# A minibinder for holo-[acyl-carrier-protein] synthase

This site on holo-[acyl-carrier-protein] synthase from Streptococcus agalactiae serotype V posed a mixed chemical problem: its aromatic side chains lay among arginines, lysines and carboxylates. A binder had to cover nonpolar surface while accommodating the surrounding charges.

Target sequence: MIVGHGIDLQEIEAITKAYERNQRFAERVLTEQELLLFKGISNPKRQMSFLTGRWAAKEAYSKALGTGIGKVNFHDIEILSDDKGAPLITKEPFNGKSFVSISHSGNYAQASVILEEEK

Starting 68-residue minibinder: DPLFDFWEKVKTDPSLDFDDVFDQGEEAYDRFVKENGGPKFSEREQEVFGSNPMDFMRHIVFYHFFNN

A model of the two together, with the target as the first chain:
């Protein structure tokens, strides 16, 4: 049974400006494993798209949880990639199945999260 | 209200730095949940911050980065 759905749309330029002001912004948003992926991206535009996408996905996750679960911090959610490059949630506070999709278009990243209870 | 107390501090306290905003924002939310008896935002909180903790954190962090 689907118990939550969240979506977030985040402007890449806003994230880029935050990162340029203090590069430790990425460390506060990304887990250690996400940060390794981030630092491995050589193209600056793709690097900022990655950071923005992870921000949007964590925002969407928080919205999918709603007000019923309490605190969710950026590092409580980890989104890595599977072998095809698709986003895969590898750490999360929800005790069930979760699904994430991340898309980029122009100066925006968008994420959708679905939470499913197993029984 | 710990959320509004910290928001006012973000607007008025020039000594807050990068780490203070993240750390104290999270602490303000923890206090809010404890004092409120749960994570549900009032109408006033929703009008200013949004509906959940990451909306609050987005509001605080972006204000700090773009106005300080």
């Amino acid at each position: 049974m689907i118990v939550g759905h969240g979506i977030d749309l985040q402007e890449i330029e806003a994230i880029t400006k935050a990162y340029e002001r203090n590069q430790r912004f990425a460390e506060r948003v990304l887990t250690e494993q996400e940060l390794l992926l981030f630092k491995g991206i050589s193209n600056p535009k793709r690097q900022m798209s990655f950071l923005t996408g992870r921000w949007a996905a964590k925002e969407a996750y928080s919205k999918a949880l709603g007000t019923g679960i309490g605190k969710v911090n950026f590092h409580d959610i980890e989104i890595l990639s599977d072998d095809k490059g698709a986003p895969l949630i590898t750490k999360e506070p929800f005790n069930g199945k979760s699904f994430v999709s991340i898309s980029h278009s122009g100066n925006y990243a968008q994420a959708s999260v679905i939470l499913e209870e197993e029984k | 209200d710990p959320l509004f107390d910290f928001w006012e501090k973000v607007k008025t306290d020039p000594s807050l730095d990068f780490d203070d905003v993240f750390d104290q924002g999270e602490e303000a939310y923890d206090r809010f949940v404890k004092e409120n008896g749960g994570p549900k935002f009032s109408e006033r909180e929703q009008e200013v911050f949004g509906s959940n903790p990451m909306d609050f954190m987005r509001h605080i962090v972006f204000y700090h980065f773009f106005n300080n």

The binder met this largely helical site mainly through its own helices 2 and 4. All structures were predicted, and the outcomes were computed from them rather than measured.

1. Phe22Trp, in binder helix 2, gave a large predicted gain and became the best design so far. The phenylalanine had rested against target Phe25, Arg28 and Phe74. In this model the tryptophan kept Arg28 and Phe74, while binder Phe62 picked up target Phe25. The broader indole probably filled the space between the target's arginine and aromatic rings more completely.

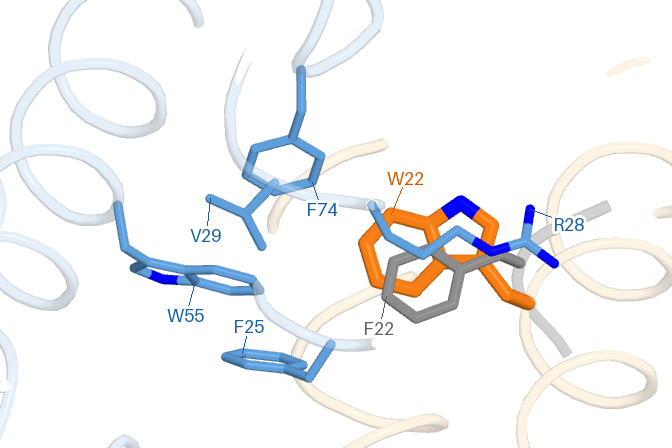
Binder Phe22Trp, with the old side chain gray, the new one orange, and target residues including Phe25, Arg28 and Phe74 blue. Each close-up shows one of several predicted models, with close polar atoms joined by dashes; the text counts only contacts that most of the models share.

2. Arg58Ala, in binder helix 4, was predicted to be harmful. The arginine had formed salt bridges with target Asp8 and Glu59, hydrogen-bonded to Gln10 and leaned on Trp55. Alanine retained only the Trp55 contact, apparently too short to reach the polar groups.

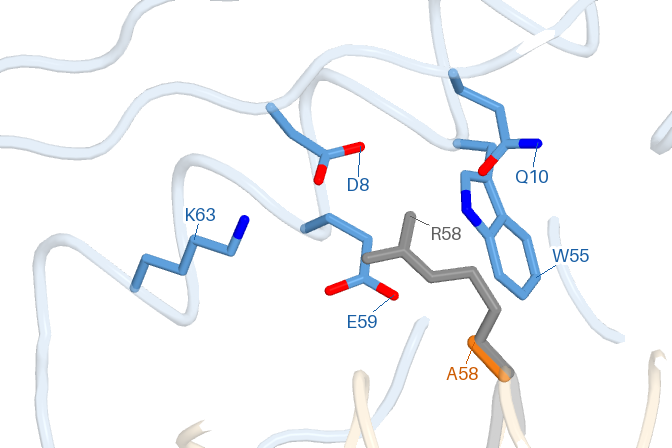
Binder Arg58Ala near target Asp8, Gln10, Trp55 and Glu59.

3. With Phe18Ile, in binder helix 2, predicted affinity was lower. The ring had spanned target Asn22, Arg24, Phe25 and Arg28, whereas isoleucine reached only Phe25. A flat aromatic face seemed to suit this arginine-lined patch better than a compact, branched side chain.

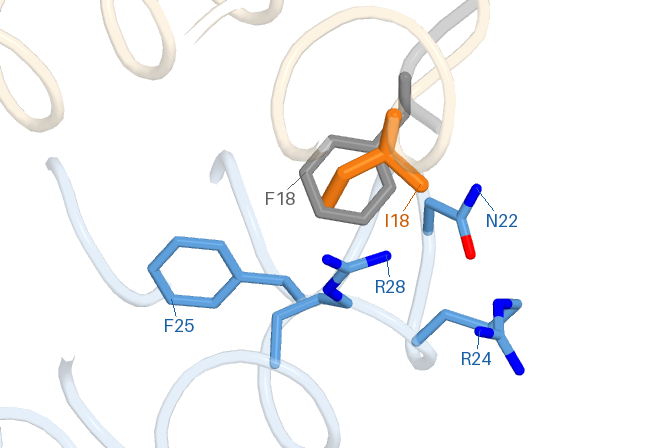
Binder Phe18Ile beside target Asn22, Arg24, Phe25 and Arg28.

4. Met54Val, in binder helix 4, brought a large predicted loss. Methionine had extended among target Lys58, Glu59, Ser62, Val72, Asn73 and Phe74, and the mutant kept just Glu59 and Phe74. Valine presumably lacked the length to fill this recess, and its β-branching is also less favorable in a helix.

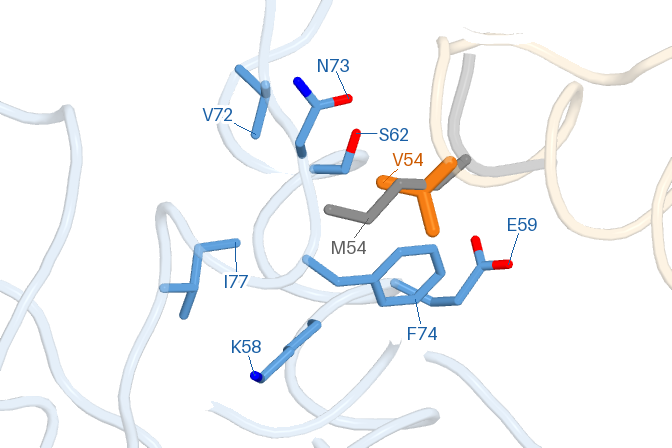
Binder Met54Val among target Lys58, Glu59, Ser62 and Phe74.

5. Predicted affinity was higher with Arg58Lys, and the edit was carried forward. Lysine preserved the hydrogen bond to target Gln10 and the contact with Trp55. It gave up the salt bridges to Asp8 and Glu59, but also escaped the nearby positive charge of target Lys63. Taken with the alanine mutant, this suggested that reaching Gln10 without that repulsion mattered more than the salt bridges.

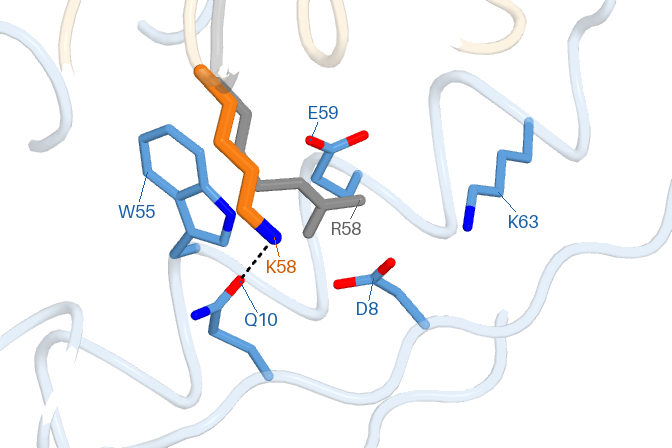
Binder Arg58Lys with target Gln10, Trp55, Glu59 and Lys63.

6. Phe65Leu, in binder helix 4, was predicted to be helpful and joined the best design so far. Leucine still lay against target Ala18 and Arg21 and kept the backbone hydrogen bond to Arg21, but no longer reached Asn22 or Phe25. Binder Phe62 and Phe66 gained contacts with target Ala14 and Arg21, respectively, so the smaller side chain may have let its neighbors settle closer.

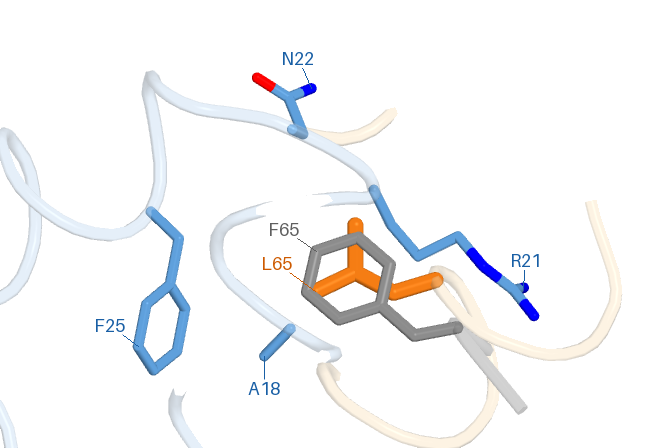
Binder Phe65Leu against target Ala18, Arg21, Asn22 and Phe25.

7. Asp30Glu, in binder helix 2, left predicted affinity essentially unchanged and was not kept. Either carboxylate formed a salt bridge with target Lys71, whose flexible side chain could probably accommodate the extra methylene.

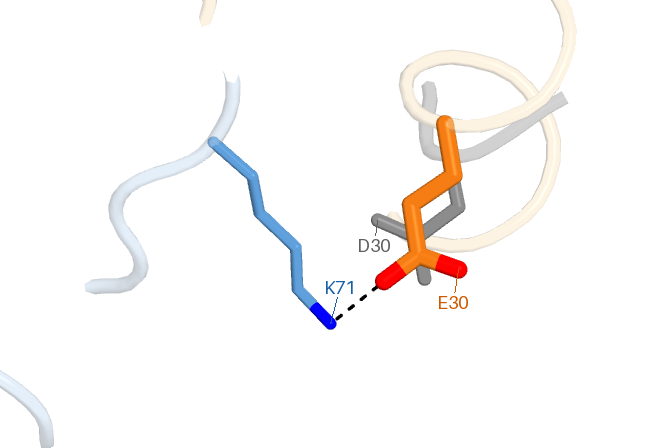
Binder Asp30Glu next to target Lys71.

8. Leu65Thr produced a predicted loss. Threonine touched the same target residues as leucine, Ala18 and Arg21, but binder Phe66 lost both and met target Ala14 instead. A smaller, polar, β-branched residue may have supported this end of the helix less well.

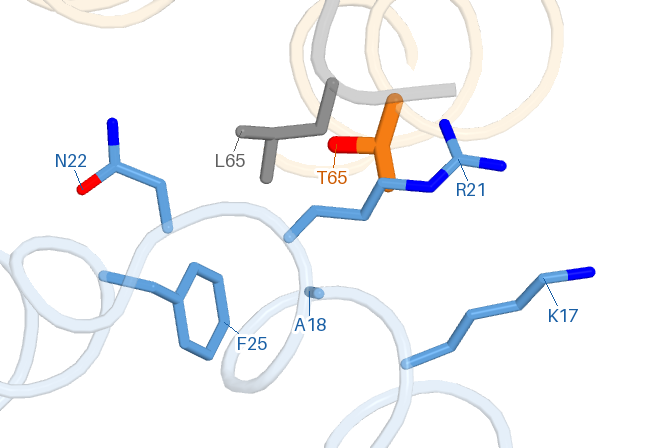
Binder Leu65Thr near target Lys17, Ala18 and Arg21.

9. Predicted affinity was much lower for Leu65Tyr. Tyrosine added contacts with target Asn22 and Phe25, yet binder Phe18 lost its hold on target Arg24, Phe25 and Arg28. The bulky phenol appeared to crowd Phe18 out of its patch, making new contacts at the expense of more valuable ones.

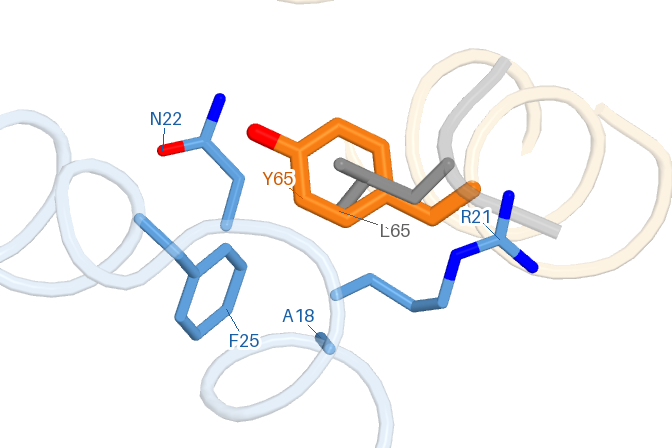
Binder Leu65Tyr beside target Ala18, Arg21, Asn22 and Phe25.

10. Met54Leu was predicted to be harmless but offered no clear gain, so methionine stayed. Leucine maintained the contacts with target Lys58, Glu59, Ser62 and Phe74 and added Asn73. Unlike valine, it seemed long enough to occupy the recess.

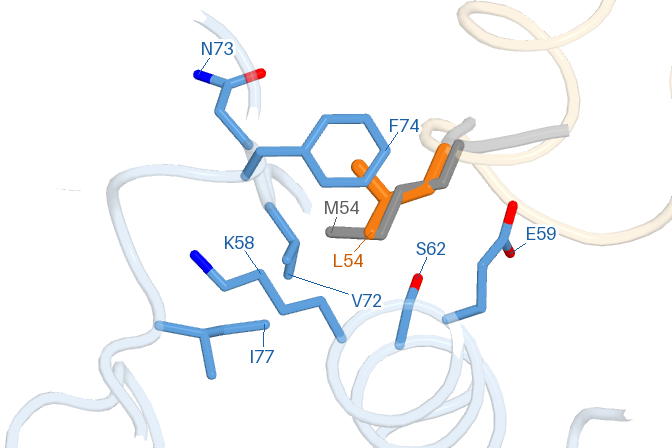
Binder Met54Leu among target Lys58, Glu59, Ser62, Asn73 and Phe74.

11. Trp22Glu was predicted to be very harmful. In the best design so far, the indole nestled against target Phe25, Arg28 and Phe74. The mutant could not be placed reliably on the target, so its contacts were unknown. Any attraction to Arg28 was presumably a poor exchange for losing a large ring and putting a charge beside the phenylalanines.

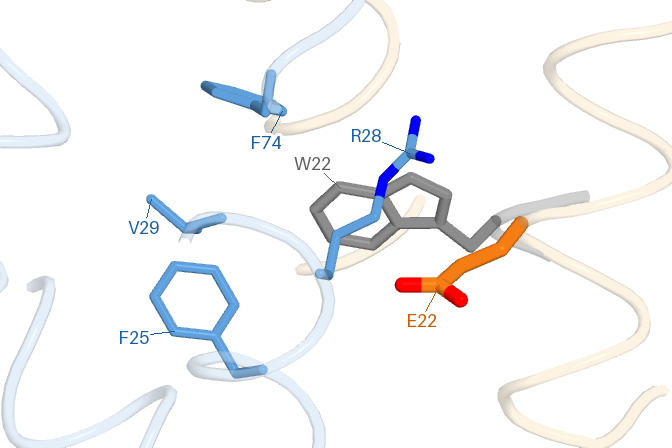
Binder Trp22Glu with target Phe25, Arg28, Val29 and Phe74.

12. Asp19Tyr, in binder helix 2, lowered predicted affinity. Aspartate had formed salt bridges with target Arg24 and Arg28. Tyrosine lay along both arginines and hydrogen-bonded to target Arg24 and Glu27, but these interactions apparently did not make up for the missing negative charge.

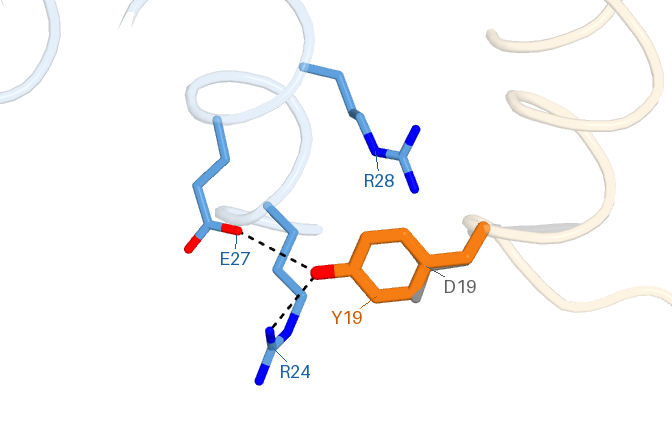
Binder Asp19Tyr near target Arg24, Glu27 and Arg28.

13. A large predicted loss followed Phe18Trp. The indole touched the same target residues as the phenyl ring, while binder Val61 lost target Phe25 and binder Phe66 lost target Ala18. The larger ring may have disturbed the seating of helix 4, although the contacts did not fully explain the size of the loss.

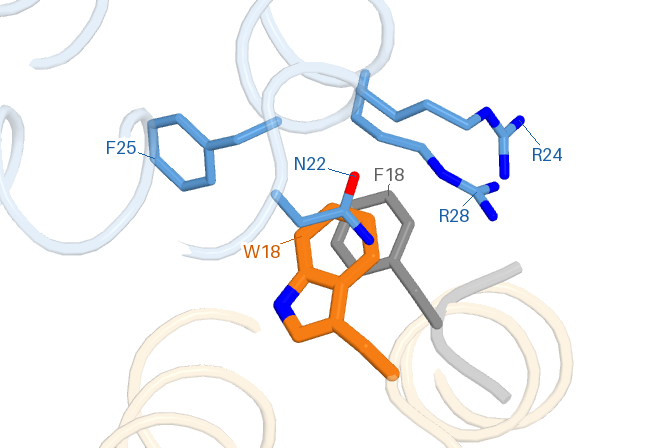
Binder Phe18Trp against target Asn22, Arg24, Phe25 and Arg28.

14. The Leu65Gly mutant had far lower predicted affinity. The backbone hydrogen bond to target Arg21 survived, but packing against target Ala18 and Arg21 vanished, both here and at binder Phe66. Glycine probably left a gap and may also have loosened the helix.

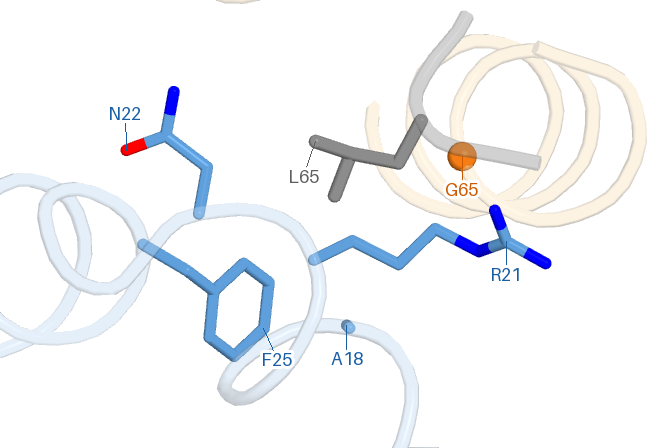
Binder Leu65Gly beside target Ala18 and Arg21.

15. Asp55Arg, in binder helix 4, was predicted to be roughly neutral and was not adopted. Aspartate had sat close to the like charge of target Glu59. Arginine formed salt bridges with target Asp8 and Glu59 but approached Lys63, so attraction and repulsion may have offset each other.

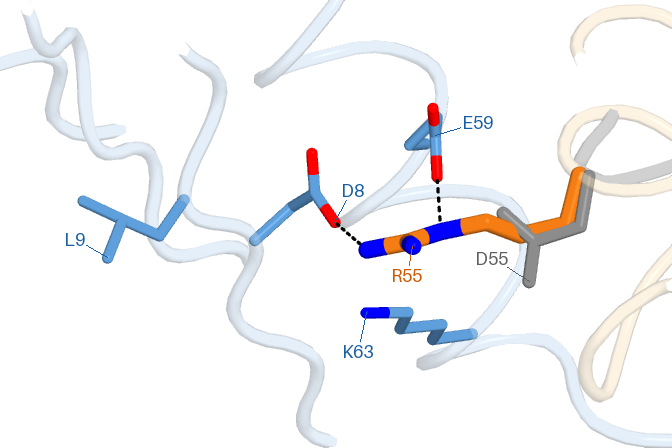
Binder Asp55Arg with target Asp8, Glu59 and Lys63.

16. Asp23Trp, in binder helix 2, resulted in a predicted loss. The salt bridge to target Arg28 disappeared, and tryptophan found no consistent partner on the target. The position seemed useful for its charge, with little for a large ring to cover.

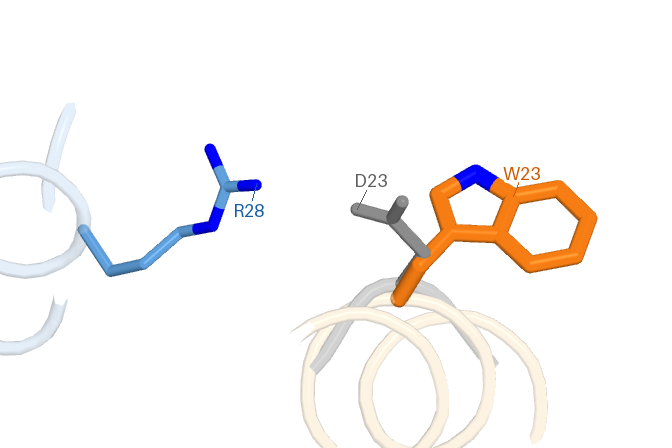
Binder Asp23Trp and target Arg28.

17. Tyr29Glu, in binder helix 2, yielded a predicted gain and was retained. Tyrosine had simply rested against target Lys71, whereas glutamate kept that contact and added a salt bridge. Binder Val33 and Pro53 also came into contact with the lysine. Charge pairing probably helped secure this target loop.

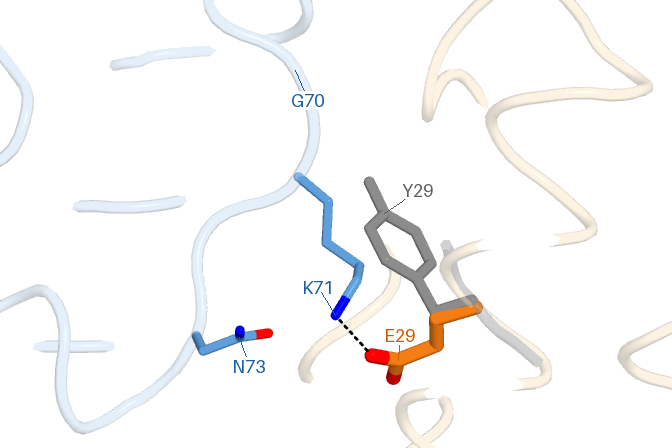
Binder Tyr29Glu near target Gly70, Lys71 and Asn73.

The best design overall combined Phe22Trp, Arg58Lys, Phe65Leu and Tyr29Glu. Its predicted affinity was much higher than that of the starting design, and its interface was modelled with confidence.

Final sequence: DPLFDFWEKVKTDPSLDFDDVWDQGEEAEDRFVKENGGPKFSEREQEVFGSNPMDFMKHIVFYHLFNN

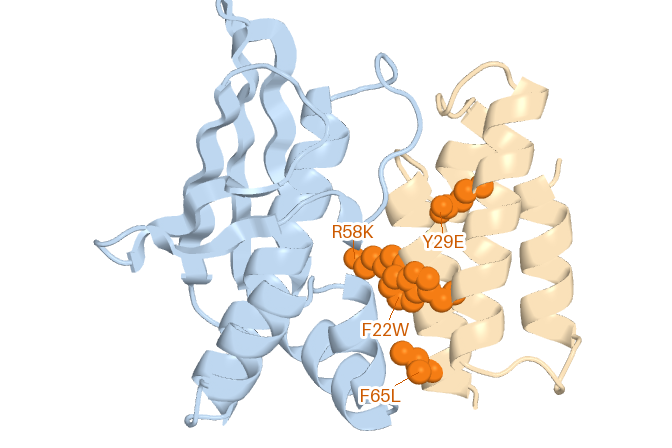
The final complex, with the target pale blue, the binder pale orange and the side chains that differ from the start as orange spheres.

For this target, the predictions favored a closely fitted nonpolar core at binder positions 18, 22, 54 and 65. Position 22 did best with tryptophan against target Phe25, Arg28 and Phe74, while position 18 preferred phenylalanine to either isoleucine or tryptophan. Position 54 needed the reach of methionine or leucine, and position 65 favored leucine over target Ala18 and Arg21.

Around that core, the predictions favored carboxylates at binder positions 19 and 23 facing the target's arginines, and at 29 facing target Lys71, where position 30 accepted either acid. Binder position 58 did best with a lysine reaching target Gln10, while 55 tolerated either charge. They argued against a carboxylate at 22, short side chains at 54 or 58, aromatic or small residues at 65, and trading the acids at 19 or 23 for rings.